Design review of a minibinder against a Pseudomonas aeruginosa Hpt domain-containing protein

Target sequence: MTPDQMRDASLLELFRLEAEAQTQVLNAGLMALERSPTQADQLEACMRAAHSLKGAARIVGLDAGVRVAHVMEDCLVEAQDGRQC

Starting binder sequence: SEYARIIGEFKAKAIVVQRFLKISKQGAKLKRKKLRKALKRAADELQVVVDQIDAALNEPDPDVEKIASLFEQAEDILAQLEKDLVQIARESQ

The two are predicted to dock like this:
Amino acid sequence: MTPDQMRDASLLELFRLEAEAQTQVLNAGLMALERSPTQADQLEACMRAAHSLKGAARIVGLDAGVRVAHVMEDCLVEAQDGRQC
Amino acid sequence: SEYARIIGEFKAKAIVVQRFLKISKQGAKLKRKKLRKALKRAADELQVVVDQIDAALNEPDPDVEKIASLFEQAEDILAQLEKDLVQIARESQ
């Protein structure tokens, strides 16, 4: 492994760690919101996590991923406004 | 090198596809039947593709065209999931 490959591996590991943290937030929030859909703090955390997922998909060029994350964001905005998605 | 850059980009993209796999798996536990079914299907299909991408990236000389084709399969799965989610949202109106 070259020094450049080591730096690239460290960047990928940071990306992976952030991805895992945001995925856990989104998954936990989706389950909590199904049980109690009016929790404002959980809605905000889920919206930030969905936005982060959309950004990550855009960075890596996963176009269908961007669209899925966007639909998730829209559903969470509607839930924040008191609508069901 | 260009090859090393391409492989690094594939590894980053694989991380994001794995995020969608994990979300789909957890979402398959939700109570809403149509949503659960759409996420279960996506999770099952993504699991196969993710396993293939991981294996291909771990080969001694990863095949760029093979891995690109696998990401196209992941794109197709996610495109169908997007369509399912949009339809489910419309039916909830």

Nothing was tested at the bench, so every structure and every effect on binding below is a model's prediction.

Step 1. Binder Leu30 was changed to Glu, Lys31 to Arg and Glu82 to Leu. The first two were loop residues with no consistent hold on the target, whereas Glu82, in helix 3, lay against target Arg67 and Val68 and formed a salt bridge with that arginine. The variant showed much poorer predicted binding, and the starting design remained the reference, the best design so far. No reliable bound structure emerged. Leucine cannot pair with arginine's charge, which made the lost bridge a plausible cause, although the loop mutations may also have contributed.

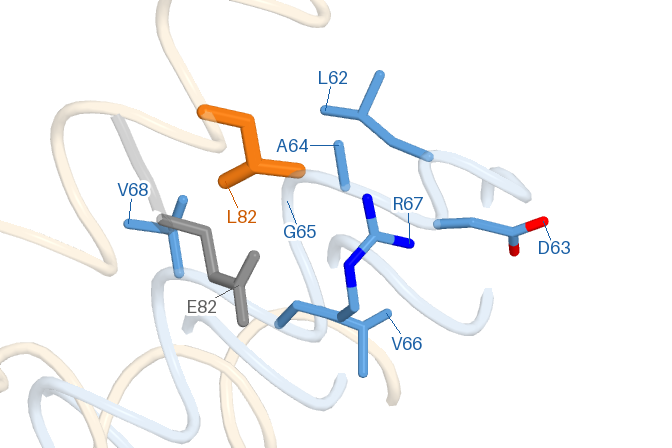
Glu82 to Leu, overlaid on the reference pose near target Arg67 and Val68, with the old side chain gray, the new one orange and target residues blue. Throughout, dashed lines are the polar contacts of just the one model drawn; the text follows the consensus of the predictions, so the two can differ.

Step 2. Glu75, in binder helix 3, was shortened to Asp. It had rested on target Leu62 and hydrogen-bonded to the backbone of target Ala64. Relative to the reference, the variant was predicted to be a roughly equivalent binder, and it was not kept. Asp75 packed on target Ala64 instead of Leu62 and bonded to the backbone of both Asp63 and Ala64. Binder Ile15 gained contact with target Leu12, while binder Leu78 lost target Val68. Either length of acidic side chain could apparently reach this stretch of backbone.

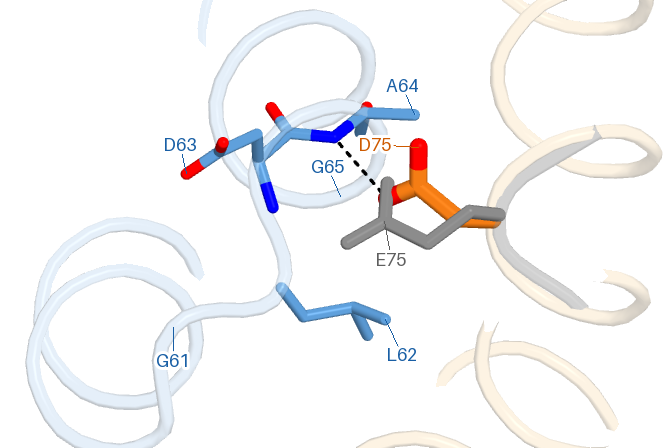
Glu75 to Asp beside target Leu62, Asp63 and Ala64.

Step 3. Ala89, near the end of binder helix 3, became Lys. The alanine had only grazed target Cys85. Taken on its own, this mutation appeared to favor binding in the model, and the variant became the reference. Lys89 lay along target Asp74 and Cys75 and formed a salt bridge with target Glu78, and binder Ile15 picked up target Leu12. The likely explanation was reach and charge together: a long, positive side chain could engage an acidic patch that a methyl group could not.

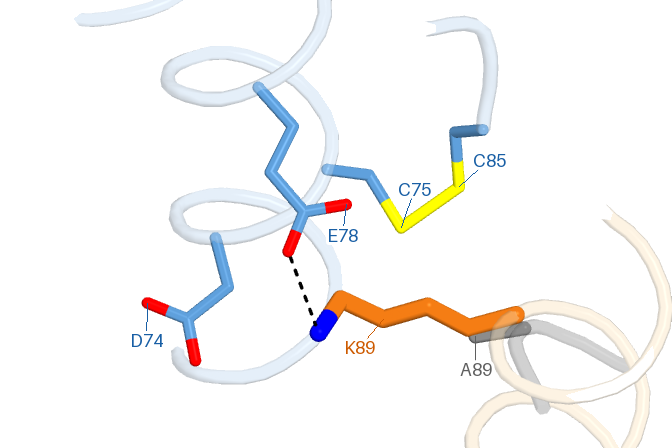
Ala89 to Lys with target Asp74, Cys75, Glu78 and Cys85.

Step 4. Lys31, in the loop after binder helix 1, became Ile. In the current reference it made a backbone hydrogen bond to target Glu34. The mutation amounted to a large downgrade in predicted binding and was dropped. Ile31 held no lasting contact, and binder Ala12, Ile15 and Val16 lost packing against target Leu12 and Phe15, despite some gains around binder Phe20 and Glu75. Isoleucine can still make backbone hydrogen bonds, so the effect was probably indirect. Its hydrophobic side chain, branched close to the backbone, may have altered the loop and the seating of helix 1.

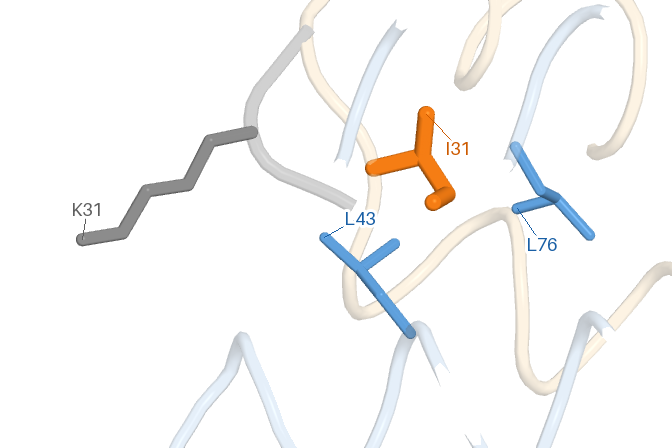
Lys31 to Ile, with the old binder overlaid on the variant's pose and target Leu43 and Leu76 drawn.

Step 5. Binder Lys31 to Ile was combined with Leu78 to Ala and Leu81 to Ile. Lys31 had the backbone bond to target Glu34; in helix 3, Leu78 covered target Leu62, Ala64 and Val68, and Leu81 also met Val68. Following these mutations, predicted binding was greatly reduced, and the reference stood. The model could not place the binder with any certainty. Alanine would remove much of the hydrophobic cover at position 78, but Ile31 had already been damaging alone, so neither helix mutation could be judged separately.

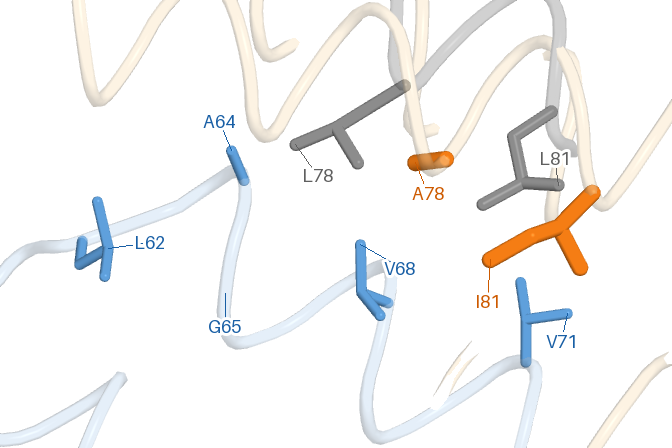
Leu78 to Ala and Leu81 to Ile near target Leu62, Ala64 and Val68.

Step 6. Binder Arg19 became Lys, Arg32 became Gly and Leu85 became Phe. Arg19, in helix 1, had packed on target Ala19 and Leu53 and hydrogen-bonded to Thr23. Loop residue Arg32 had bonded to the backbone of target Cys85, and Leu85, in helix 3, had touched target Val71. The model's best guess was that the set weakened binding, and it was discarded. Lys19 lay against target Ala19, Glu20 and Thr23, with a salt bridge to Glu20, and Phe85 spread over target Val68, Val71 and Met72. However, Gly32 no longer held the target, and binder Leu78 lost target Val68. A looser loop or crowding by the aromatic ring could have outweighed the new contacts.

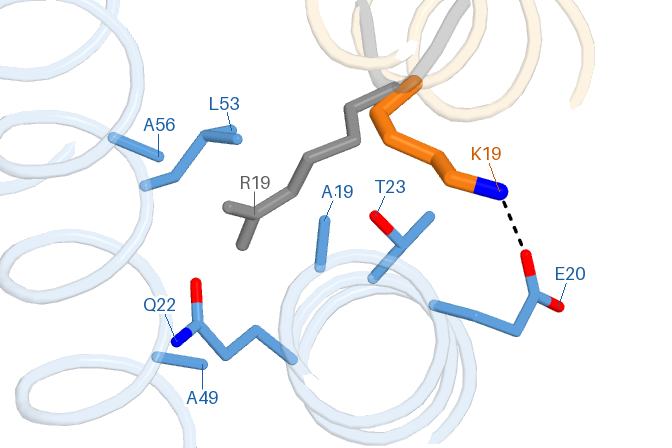
Arg19 to Lys near target Ala19, Glu20, Thr23 and Leu53.

Step 7. Binder Arg19 became Ser, Lys31 became Glu and Leu39 became Tyr. Arg19 had contacted target Ala19, Thr23 and Leu53, Lys31 had its backbone bond to target Glu34, and Leu39, in helix 2, had no regular contact. This variant showed better predicted binding and became the reference, with Lys89 retained. Ser19 kept the hydrogen bond to target Thr23, Glu31 kept the backbone bond and packed on target Glu34, and Tyr39 just brushed target Met72. Binder Lys13 and Val16 both gained target Leu62 and binder Leu30 met target Leu30, while binder Phe20 lost target Ala57. The smaller serine may have let helix 1 settle more closely, but no single mutation could be credited. The gain came despite the like charges of binder Glu31 and target Glu34 lying close together.

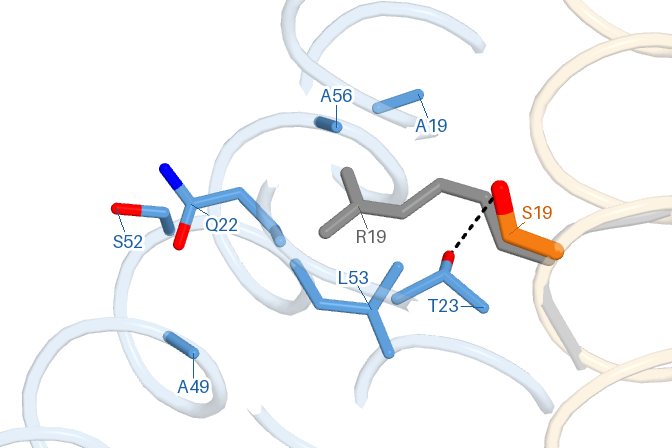
Arg19 to Ser near target Ala19, Thr23 and Leu53.

Step 8. Binder Lys13 became Tyr, Arg32 became Tyr and Glu75 became Met. Lys13, in helix 1, had lain across target Val60 and Leu62, and Arg32 had hydrogen-bonded to target Glu34 and Cys85. Glu75 had touched target Leu62 and bonded to the backbone of Asp63 and Ala64. Relative to the reference, the result was predicted to be a far poorer binder and was set aside. It had no dependable docked position. Methionine is a poor substitute for a carboxylate as a hydrogen-bond acceptor, and either tyrosine might have fitted badly where a flexible chain had been.

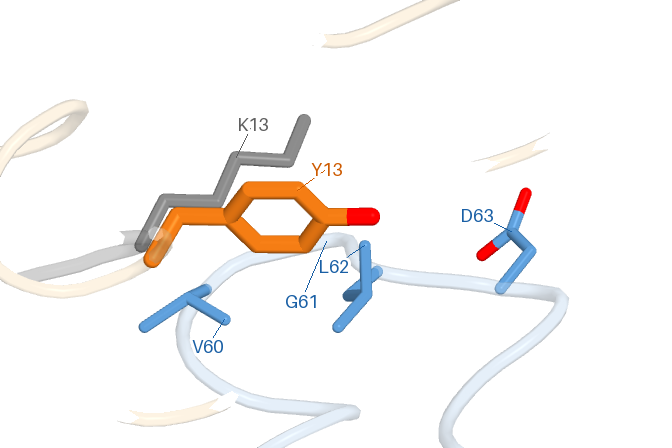
Lys13 to Tyr, overlaid on the reference pose beside target Val60, Gly61 and Leu62.

Step 9. In binder helix 1, Lys13 became Ile, Val16 became Arg and Lys22 became Gln. Lys13 had touched target Val60 and Leu62, and Lys22 target Thr23. Val16 had sat among target Phe15, Ala56, Ala57, Val60 and Leu62. Taken together, the mutations appeared to strongly disfavor binding in the model, and none was kept. No convincing complex formed. Arg16 was the most natural suspect, since it would push a large charged group into a hydrophobic site, but it was not tested alone.

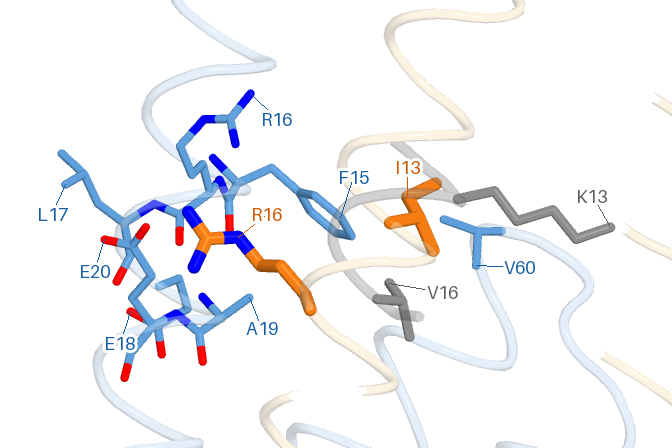
Val16 to Arg and Lys13 to Ile, overlaid on the reference pose near target Phe15, Arg16 and Val60.

Step 10. Binder Val16, which occupied the hydrophobic site between target Phe15 and Leu62, became Pro. This counted as a severe downgrade to predicted binding, and valine stayed. The binder shifted on the target, and Pro16 made no sustained contact. Binder Lys11, Ala12 and Lys13 lost target Leu12, Phe15 and Leu62, respectively. Proline lacks the backbone hydrogen that a helix needs, so it probably distorted helix 1 as well as giving up valine's packing.

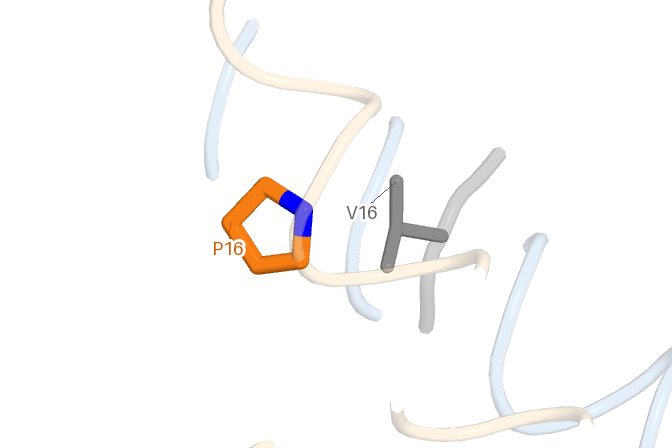
Val16 to Pro, with the old binder overlaid on the variant's pose.

Step 11. Gln26, late in binder helix 1, became Thr. The glutamine had packed against target Asn27, Leu30 and Met31. Following the mutation, predicted binding was essentially unaltered, and the reference kept Gln26. Thr26 touched the same residues and added a hydrogen bond to target Asn27. That bond may have brought little because it merely replaced bonds to water.

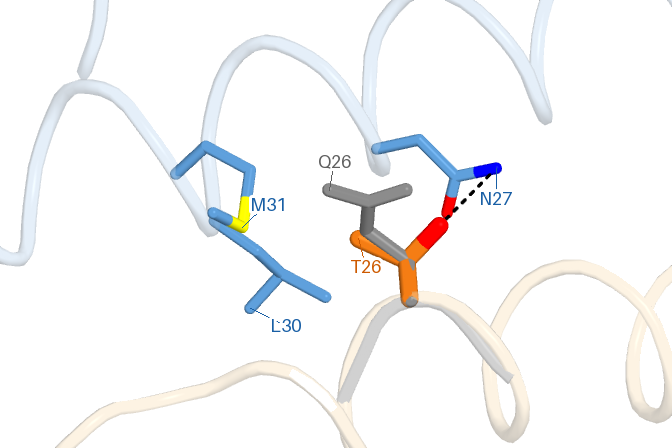
Gln26 to Thr with target Asn27, Leu30 and Met31.

Step 12. Binder Glu75 to Asp was tried again, now on the newer reference, where Glu75 touched target Leu62 and bonded to the backbone of Asp63 and Ala64. The model's estimate was that binding stayed about the same, so Glu75 remained. Asp75 preserved both hydrogen bonds and again traded packing on target Leu62 for Ala64. As in step 2, the exact length of the side chain seemed unimportant.

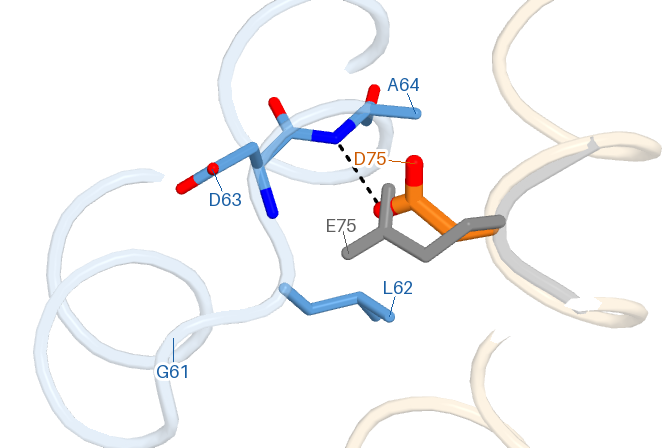
Glu75 to Asp near target Gly61, Leu62, Asp63 and Ala64.

Step 13. Binder Glu75, with those same contacts to target Leu62, Asp63 and Ala64, became Asn. The variant showed practically unchanged predicted binding and was not adopted. Asn75 packed on target Ala64 and bonded to its backbone, but not to that of Asp63. Binder Ile23 gained target Met72, and binder Val16 lost target Leu62. The negative charge therefore looked dispensable. What Glu, Asp and Asn shared was an oxygen able to accept a hydrogen bond from the backbone of target Ala64.

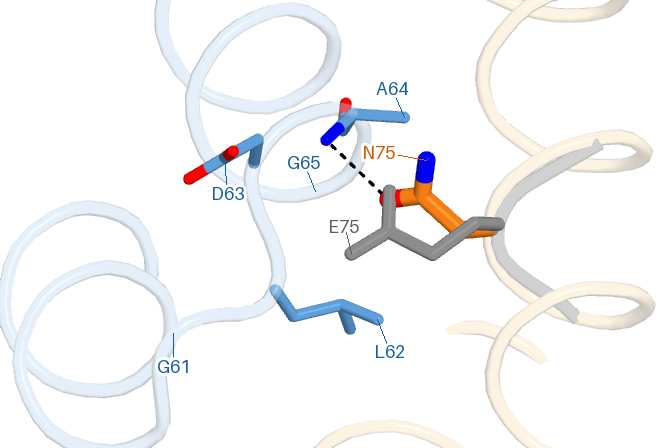
Glu75 to Asn beside target Leu62, Asp63, Ala64 and Gly65.

Step 14. Binder Lys13 became Ile, Glu31 became Tyr and Arg32 became Leu. Lys13 had covered target Val60 and Leu62, both loop residues had made backbone hydrogen bonds to target Glu34, and Arg32 had also bonded to target Cys85. Compared with the reference, the variant was predicted to be a much poorer binder and was rejected. Its placement on the target was unresolved. Every mutation swapped a charged residue for a more hydrophobic one, and the loop pair may have disturbed the hold on target Glu34, though Ile13 could also have been responsible.

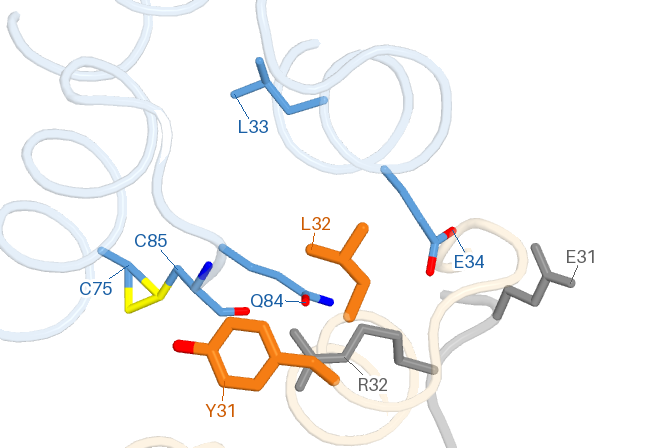
Glu31 to Tyr and Arg32 to Leu, overlaid on the reference pose near target Glu34, Gln84 and Cys85.

Step 15. Binder Lys13 became Arg, Gln18 became Val and Tyr39 became His. Lys13 had packed on target Val60 and Leu62, Gln18 in helix 1 had no stable contact, and Tyr39 had only skimmed target Met72. Taken as a group, the mutations appeared binding-neutral in the model, and the reference was unchanged. Arg13 packed on target Val60 and hydrogen-bonded to its backbone, while Val18 and His39 stayed clear of the target. Binder Lys22 gained a salt bridge to target Glu20 and binder Ile23 reached target Met72, but the two Leu30 residues parted. Arginine probably served because it is long and positive like lysine, and the light touch of Tyr39 seemed inessential.

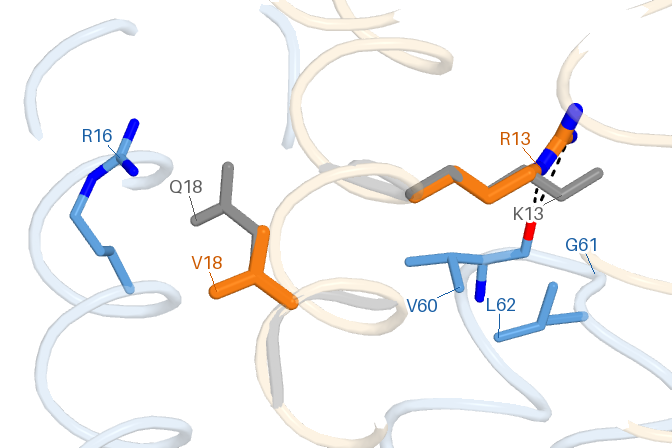
Lys13 to Arg and Gln18 to Val, with target Arg16, Val60, Gly61 and Leu62.

Step 16. Binder Ile23 became Pro, and Glu75 and Leu78 both became Lys. Ile23, in helix 1, had packed on target Leu26. Glu75 had touched target Leu62 and bonded to the backbone of Asp63 and Ala64, and Leu78 had covered target Leu62 and Ala64. The combination was a major downgrade to predicted binding and went no further. The model found no trustworthy arrangement of the two proteins. Any of the mutations might have sufficed: proline disrupts helices, Lys75 could not accept hydrogen bonds through its side chain, and Lys78 brought charge to a nonpolar patch.

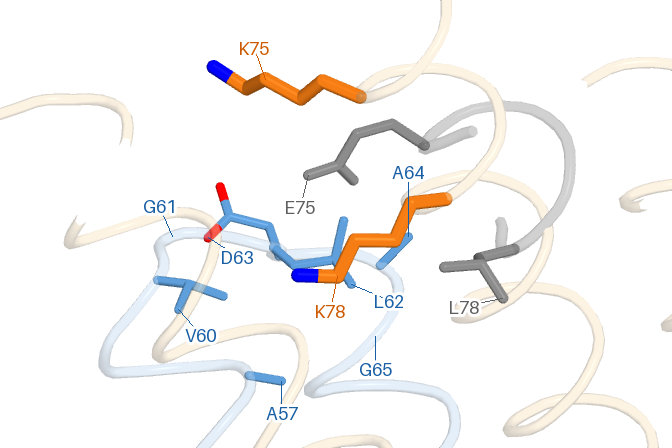
Leu78 to Lys and Glu75 to Lys, overlaid on the reference pose near target Leu62, Asp63 and Ala64.

Step 17. Binder Lys13 became Leu, Leu78 became Gln and Ala79 became Ser. Lys13 had rested on target Val60 and Leu62, Leu78 on target Leu62 and Ala64, and Ala79, also in helix 3, had been at the very edge of target Ala64 and Arg67. After these mutations, predicted binding fell sharply, and the reference was retained. No credible binding mode remained. Polar glutamine may have suited target Leu62 poorly, or position 13 may have needed its long, charged side chain; the two explanations could not be separated.

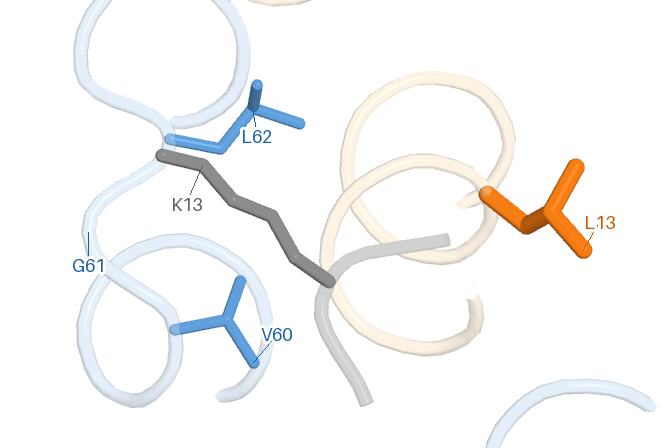
Lys13 to Leu, overlaid on the reference pose beside target Val60, Gly61 and Leu62.

The best design overall was the one from step 7, carrying Arg19 to Ser, Lys31 to Glu, Leu39 to Tyr and Ala89 to Lys. It was predicted to bind far better than the starting design, and the model was confident of its interface.

Final binder sequence: SEYARIIGEFKAKAIVVQSFLKISKQGAKLERKKLRKAYKRAADELQVVVDQIDAALNEPDPDVEKIASLFEQAEDILAQLEKDLVQIKRESQ

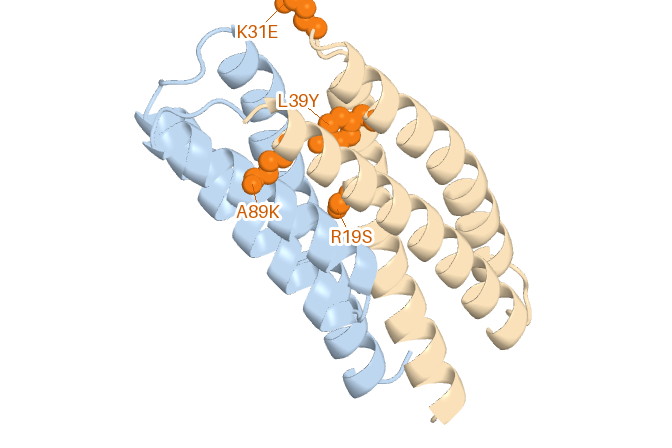
The final complex, with the target pale blue, the binder pale orange and side chains that differ from the start as orange spheres.

The predictions favored a hydrophobic center built from binder helices 1 and 3. Binder Val16 filled the site formed by target Phe15, Ala56, Ala57, Val60 and Leu62, and binder Phe20 covered target Leu53, Leu62, Gly65 and Val68. Binder Val17 and Leu78 added to the packing on target Leu62, while binder Leu81 and Val86 met target Val68 and Val71. Nonpolar side chains looked the safest choice at these positions, although several were never varied.

Around that center, the predictions favored well-placed polar groups. The clearest was binder Lys89 reaching target Glu78, the only gain traced to a single mutation. Binder position 75 accepted Glu, Asp or Asn against the backbone of target Ala64, and position 26 accepted Gln or Thr. Evidence from combined mutations also supported Lys or Arg at binder position 13, Ser19 facing target Thr23, Glu82 paired with target Arg67, and Glu31 and Arg32 holding the loop beside target Glu34 and Cys85.

The predictions argued most directly against Pro at binder position 16 and Ile at 31, each of which was very costly alone. Arg at 16, Pro at 23, Ile, Leu or Tyr at 13, Met or Lys at 75, and replacements for Arg32, Leu78 or Glu82 appeared only in combinations predicted to bind worse, so they warranted caution without being individually shown to be at fault.